The surface this minibinder covers on its target, a bacterial DUF736 domain-containing protein, is a sheet of strands bearing aromatic, polar and charged side chains, together with the flanking loops and the C-terminal stretch. The binder has 71 residues in three helices and lays the second and third against that surface.

Target sequence: MQIEHSYVRESTRDGVAYEGRVVNFDLDGAIILQPRAKRQDSSPDFTIGYLIQPRNGRSRWVDAGVAWLNDEREPDTIPGGKYLTLRFKLKSGDMTMFAFPQVDEDGALLPDWTLEMGKASAEQALDDHNPF

Starting binder: SFRGLPIEEQVRILREMRDRLRRALEEGDTSILLEGFRLGRVAVKAAKKTGNKEFKRLVKEIFEVMKRFEQ

Computed backbone of the complex, before any changes:
Amino acid sequence: MQIEHSYVRESTRDGVAYEGRVVNFDLDGAIILQPRAKRQDSSPDFTIGYLIQPRNGRSRWVDAGVAWLNDEREPDTIPGGKYLTLRFKLKSGDMTMFAFPQVDEDGALLPDWTLEMGKASAEQALDDHNPF
Amino acid sequence: SFRGLPIEEQVRILREMRDRLRRALEEGDTSILLEGFRLGRVAVKAAKKTGNKEFKRLVKEIFEVMKRFEQ
Repeated sequence: MQIEHSYVRESTRDGVAYEGRVVNFDLDGAIILQPRAKRQDSSPDFTIGYLIQPRNGRSRWVDAGVAWLNDEREPDTIPGGKYLTLRFKLKSGDMTMFAFPQVDEDGALLPDWTLEMGKASAEQALDDHNPF
Repeated sequence: SFRGLPIEEQVRILREMRDRLRRALEEGDTSILLEGFRLGRVAVKAAKKTGNKEFKRLVKEIFEVMKRFEQ
């Protein structure tokens, strides 16, 4: 049984800050995070592109959400002191994921960041509206 | 842990998170979103099982504030 292959890494592609892949019940495909103009300091730093690969026709990137690059305020357990919050806006509902840097056995930063998957399921419903 | 606390303490923690999120939104501090979404996930699950109206209202308010960060 496969566990997961979701990751992001810093990208060398022009106009792309991060690139990776999301594999879960809702998504299975490539993603990119591209810088966006912020309307205010609280606004997202990136848009999320998701690659659509139809059998017939051209592959294309569609807008799938937004992301923030955050500094860890407490120097604690996050290697490199930075992480990403990703907010996917899917037809099936909104989904939140976090990306954390990883270290090897010697404590050196690995290029791939681990994605912690937020569950987008019917269990998230509240009495009035599901804010999830 | 949050789940093991009395309902009164849970409500107090949610109220504090709502207030922290509102301040962070105004200040442009997006680092709070990690704590906000993590607490929100646990709180949403607990909200399905509680009859406490203030608890449910606070969870809704927390998510509404976090959504404003997306603008």

All structures and binding effects described here are computed, and none has been measured. Each mutant is built on the parent, meaning the best design so far, and is compared with it. Edits are always to the binder.

The first mutant carries K45->L, in helix 2, where the lysine has no steady contact with the target. Swap in the leucine and the binder ends up, by prediction, a far weaker one. The mutant has no reliable pose, and since the lysine had no partner to lose, the contacts do not explain the drop. The starting design remains the parent.

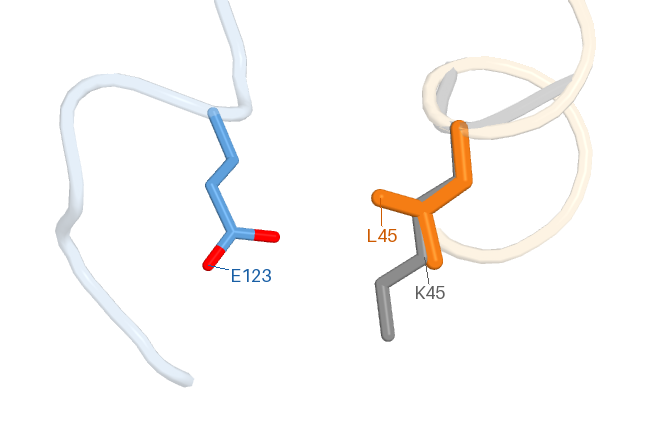
K45->L laid onto the parent's pose near target E123, with the old side chain in gray, the new one in orange and target residues in blue. Only one of the repeated predictions is pictured each time, with dashes for its possible hydrogen bonds; some don't hold up in repeat predictions, and the text doesn't count them.

Q71->N shortens the binder's last residue, which has a backbone hydrogen bond with target S43. The edit likely leaves complex formation about as it was. Asparagine keeps that bond, as might be expected when the backbone is involved. Elsewhere the salt bridge from binder R38 to target E116 drops out of the model. The edit is not kept.

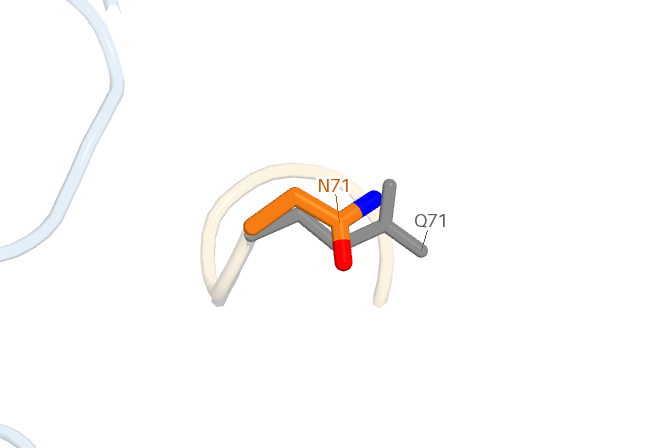
Q71->N, with no target residue close enough to be drawn.

L34->E changes a helix 2 leucine that rests against target Y83, F98 and F100. If this edit goes ahead, the parent is expected to be the better binder by far. No dependable pose emerges for the mutant. The likely cost is burying a carboxylate among aromatic rings, where it would shed water without gaining a countercharge. Leucine stays.

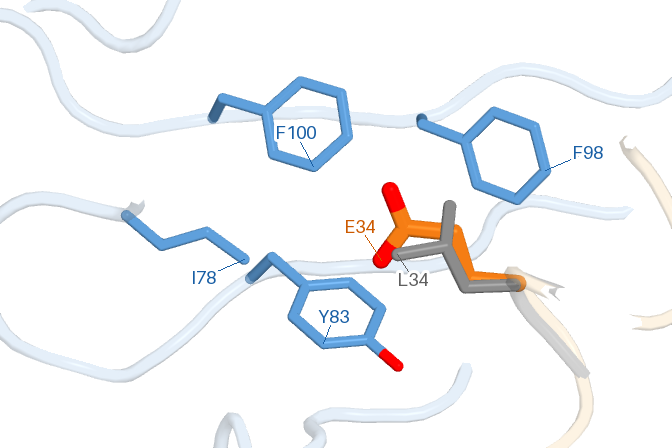
L34->E laid onto the parent's pose, among target I78, Y83, F98 and F100.

E70->K reverses a charge in helix 3, where the glutamate lies against target V66 and W68 and forms salt bridges with target R87 and K89. Predicted affinity for the target: greatly worsened. The mutant cannot be placed with confidence. Lysine probably turns attraction to that basic patch into repulsion, and the edit is dropped.

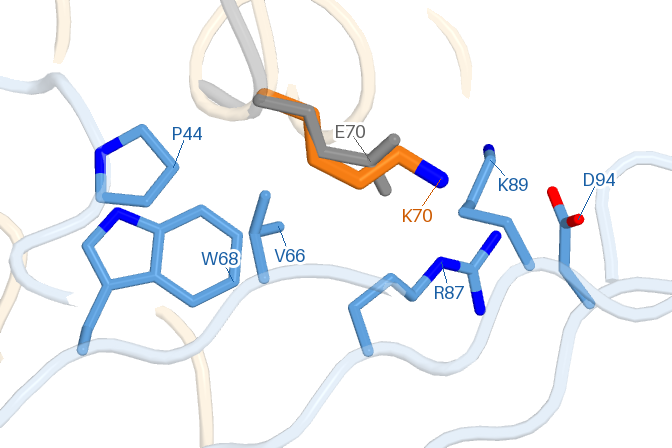
E70->K laid onto the parent's pose, with target P44, V66, W68, R87, K89 and D94.

E70->Y replaces the same salt-bridging glutamate with a neutral aromatic residue. This edit weakens modelled affinity for the target, and again the pose is uncertain. Tyrosine brings no positive charge, so the two substitutions together suggest that losing the carboxylate is costly in itself, though the ring's bulk may contribute. The parent keeps E70.

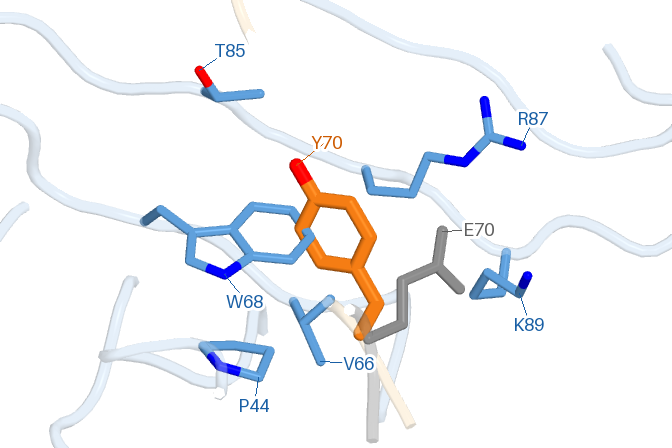
E70->Y laid onto the parent's pose, with target P44, V66, W68, T85, R87 and K89.

F63->A removes a ring from helix 3 that touches P131 and F132, the target's last residues. Introduced into the binder, it gives a predicted affinity that is improved. Alanine still touches both, and binder I62 now meets target F132 too. Farther off, binder I32 gains contact with target R73, and binder L34 a backbone hydrogen bond with target Y83. The smaller side chain plausibly makes room for the target's terminal ring and lets the binder settle closer. This mutant becomes the parent.

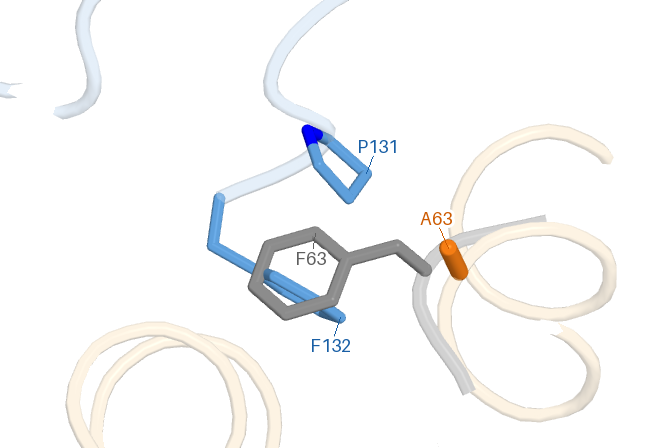
F63->A beside target P131 and F132.

K45->L is now made alongside A63, with the lysine still lacking a steady target partner. Swap it in and the binder ends up with weaker computed binding. This time the leucine has a modelled contact, target Q124, but the contacts just gained by binder I32 and L34 disappear. Lysine may suit this position for its charge or its ease in water, although neither mutant establishes that. The edit is set aside.

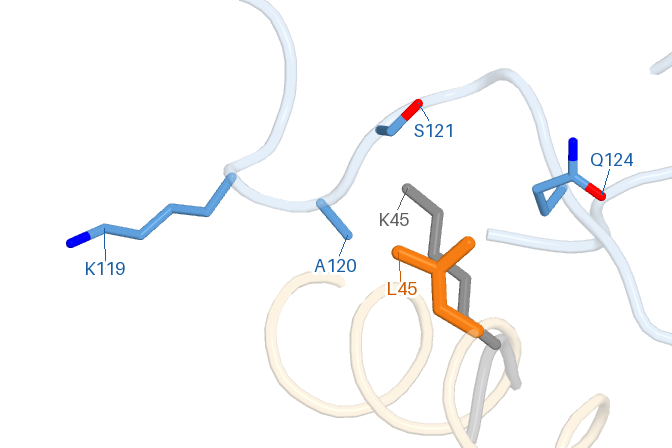
K45->L with target K119, A120, S121 and Q124.

V59->L enlarges a helix 3 residue that only grazes target F132. It likely leaves complex formation essentially unaffected. Leucine does make fuller contact with the ring, so more packing from this side apparently brings little net benefit. The parent retains valine.

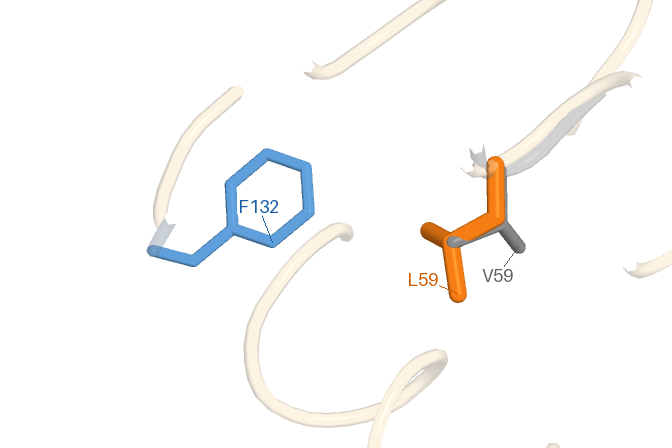
V59->L beside target F132.

M66->L alters another helix 3 residue, one already resting on target F132. If it goes ahead, the parent is predicted to be outperformed as a binder. Leucine holds the contact, and binder V59 now lies against the same ring without being enlarged. A branched side chain, less flexible than methionine, may shape a better seat for it. The new parent carries both A63 and L66.

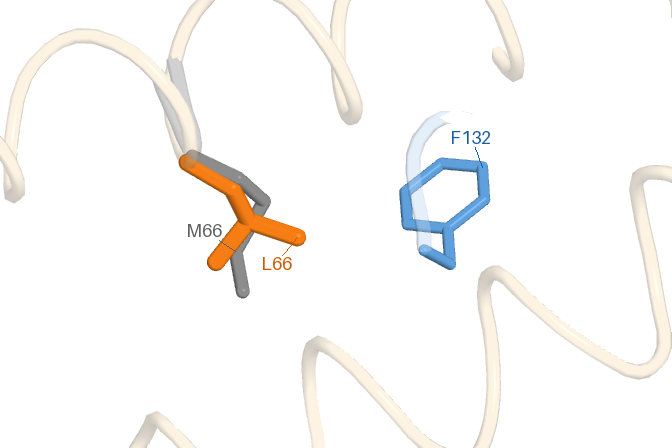
M66->L beside target F132.

D29->N neutralizes an aspartate in the loop before helix 2 that forms a salt bridge with target R73. Expected affinity for the target: much worse. Asparagine only brushes the arginine, which also loses its hydrogen bond with binder S31 and its contact with binder I32. Binder S31 bonds to the backbone of target D71 instead, and the like charge of binder R20 is no longer near the arginine, but these changes do not compensate. The negative charge probably holds target R73 where its other partners can reach it. Aspartate is retained.

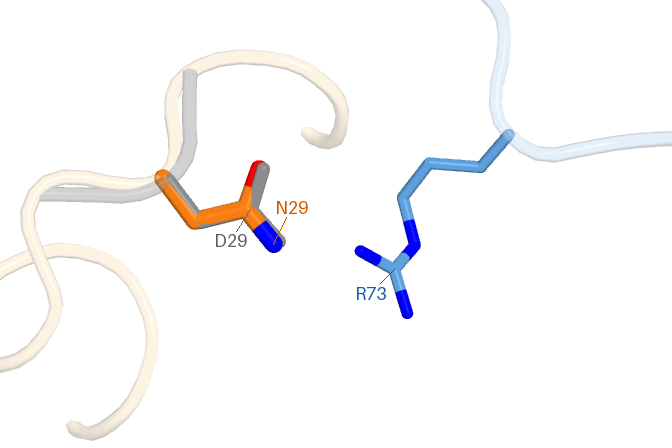
D29->N beside target R73.

D29->E keeps the charge that pairs with target R73 and extends the side chain by a methylene. This edit sharply weakens predicted affinity for the target. Glutamate finds no steady partner. Binder I32 leaves target R73, and hydrogen bonds are lost between binder L34 and target Y83 and between binder R41 and the backbone of target F132. Taken with the asparagine mutant, this suggests that the position needs both the charge and the short reach of aspartate. The parent is unchanged.

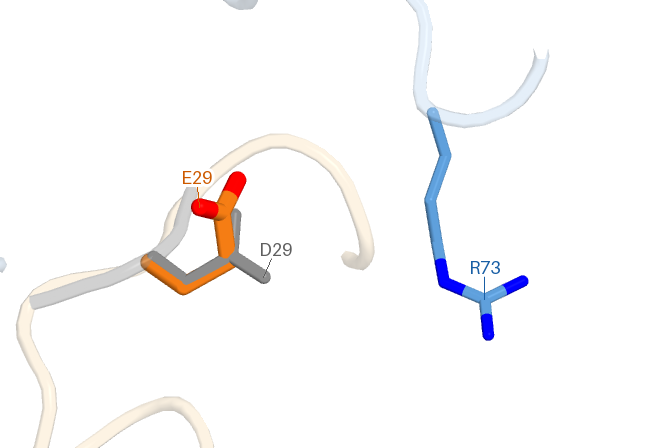
D29->E beside target R73.

L25->T is in helix 1, where the leucine makes only glancing contact with target S42. Introduced into the binder, it gives a computed affinity that is severely compromised. Threonine has no steady target contact, but so small a change at the interface hardly explains the result. Being beta-branched and more polar, it may weaken the helix or the binder's own core. It is not carried forward.

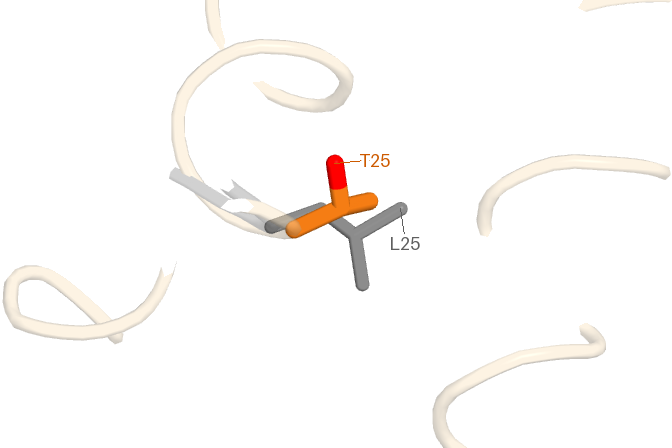
L25->T with the parent laid onto the mutant's pose and no target residue close enough to be drawn.

G28->R adds a long, charged side chain to a loop position that just skims target D41 and S42. Swap in arginine and the binder is expected to end up binding far more weakly. Despite the nearby acid, no convincing pose is found. The turn may need backbone angles that glycine adopts most easily, or may lack room for a side chain. Glycine stays.

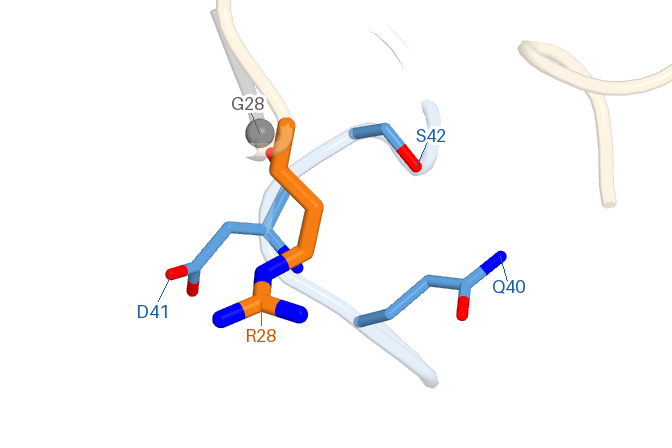
G28->R laid onto the parent's pose, near target Q40, D41 and S42.

L33->F puts a ring on helix 2 where leucine touches target W68. The edit likely makes little difference to complex formation. Phenylalanine keeps that contact and reaches target N70 and T85 as well. However, binder T30 stops resting on target S42, binder S31 loses its hydrogen bond to target R73, and binder R38 its salt bridge with target E116. Gains and losses seem to cancel, and the parent stands.

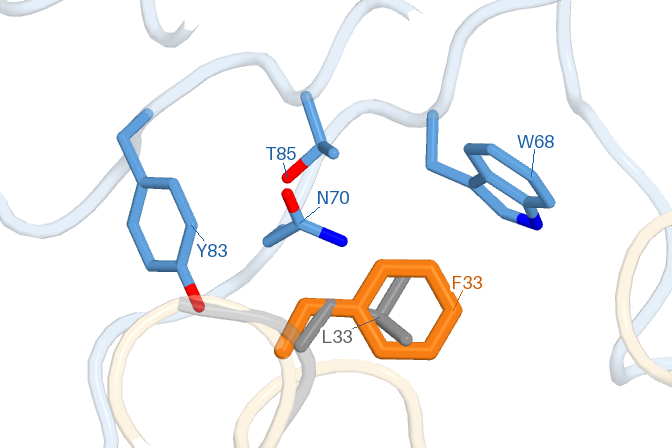
L33->F among target W68, N70, Y83 and T85.

F37->L shrinks a helix 2 residue that contacts target T85, R87 and T96 on the sheet and target F132 in the tail. If it goes ahead, the parent is predicted to be much the better binder. Leucine keeps target R87 and F132 and picks up target F98, but loses both threonines. Binder K45 gains contact with target E123, while binder E35 loses a salt bridge with target R73. The broad, flat ring probably fills the space between sheet and tail better than leucine can, and it is kept.

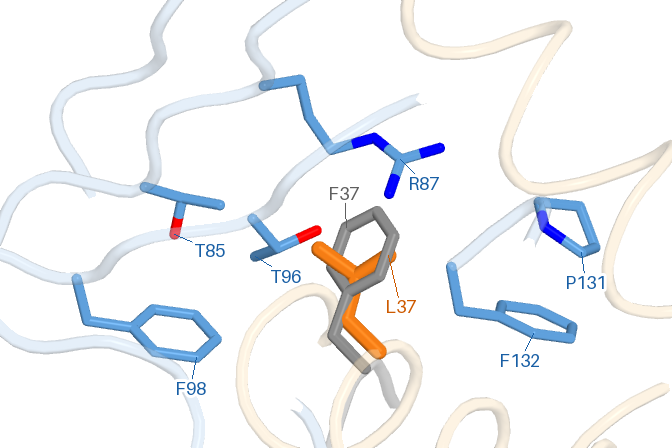
F37->L among target T85, R87, T96, F98, P131 and F132.

R38->M takes the charge from the helix 2 arginine that pairs with target E116. Modelled affinity for the target: greatly worsened, with no trustworthy pose. Losing the salt bridge is a plausible cause but probably not the only one, since it also vanishes with Q71->N and L33->F at little predicted cost. Arginine's overall charge or polarity may matter too. The edit is not adopted.

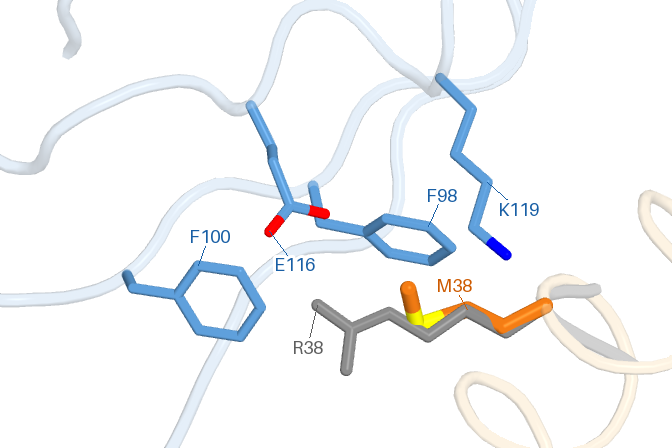
R38->M laid onto the parent's pose, with target F98, F100, E116 and K119.

The best design overall is the starting binder with F63->A and M66->L. It is predicted to bind far better than the start, and its interface is modelled with confidence.

Final binder: SFRGLPIEEQVRILREMRDRLRRALEEGDTSILLEGFRLGRVAVKAAKKTGNKEFKRLVKEIAEVLKRFEQ

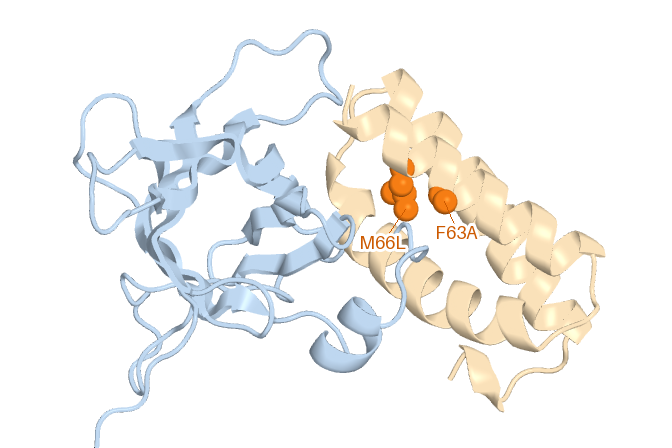
The final complex, with the target in pale blue, the binder in pale orange and the edited side chains, A63 and L66, as orange spheres.

The predictions favor a binder whose helix 2 presents a hydrophobic face to the target's sheet: leucine at 34 against target Y83, F98 and F100, and phenylalanine at 37 between sheet and tail. Position 33, over target W68, accepts leucine or phenylalanine. They also favor a roomy, largely nonpolar seat for target F132, with alanine at binder position 63 and leucine at 66, and either valine or leucine at 59.

Around that center, the predictions favor charges matched to the target: aspartate at 29 for target R73, arginine at 38 near target E116, and glutamate at 70 for target R87. The changes to avoid are neutralizing those residues, reversing the charge at 70, lengthening the acid at 29, putting an acid at 34 and trimming the ring at 37. Binder L25, G28 and K45 are also best retained, since the replacements tried there are predicted to be costly even though the original residues scarcely meet the target.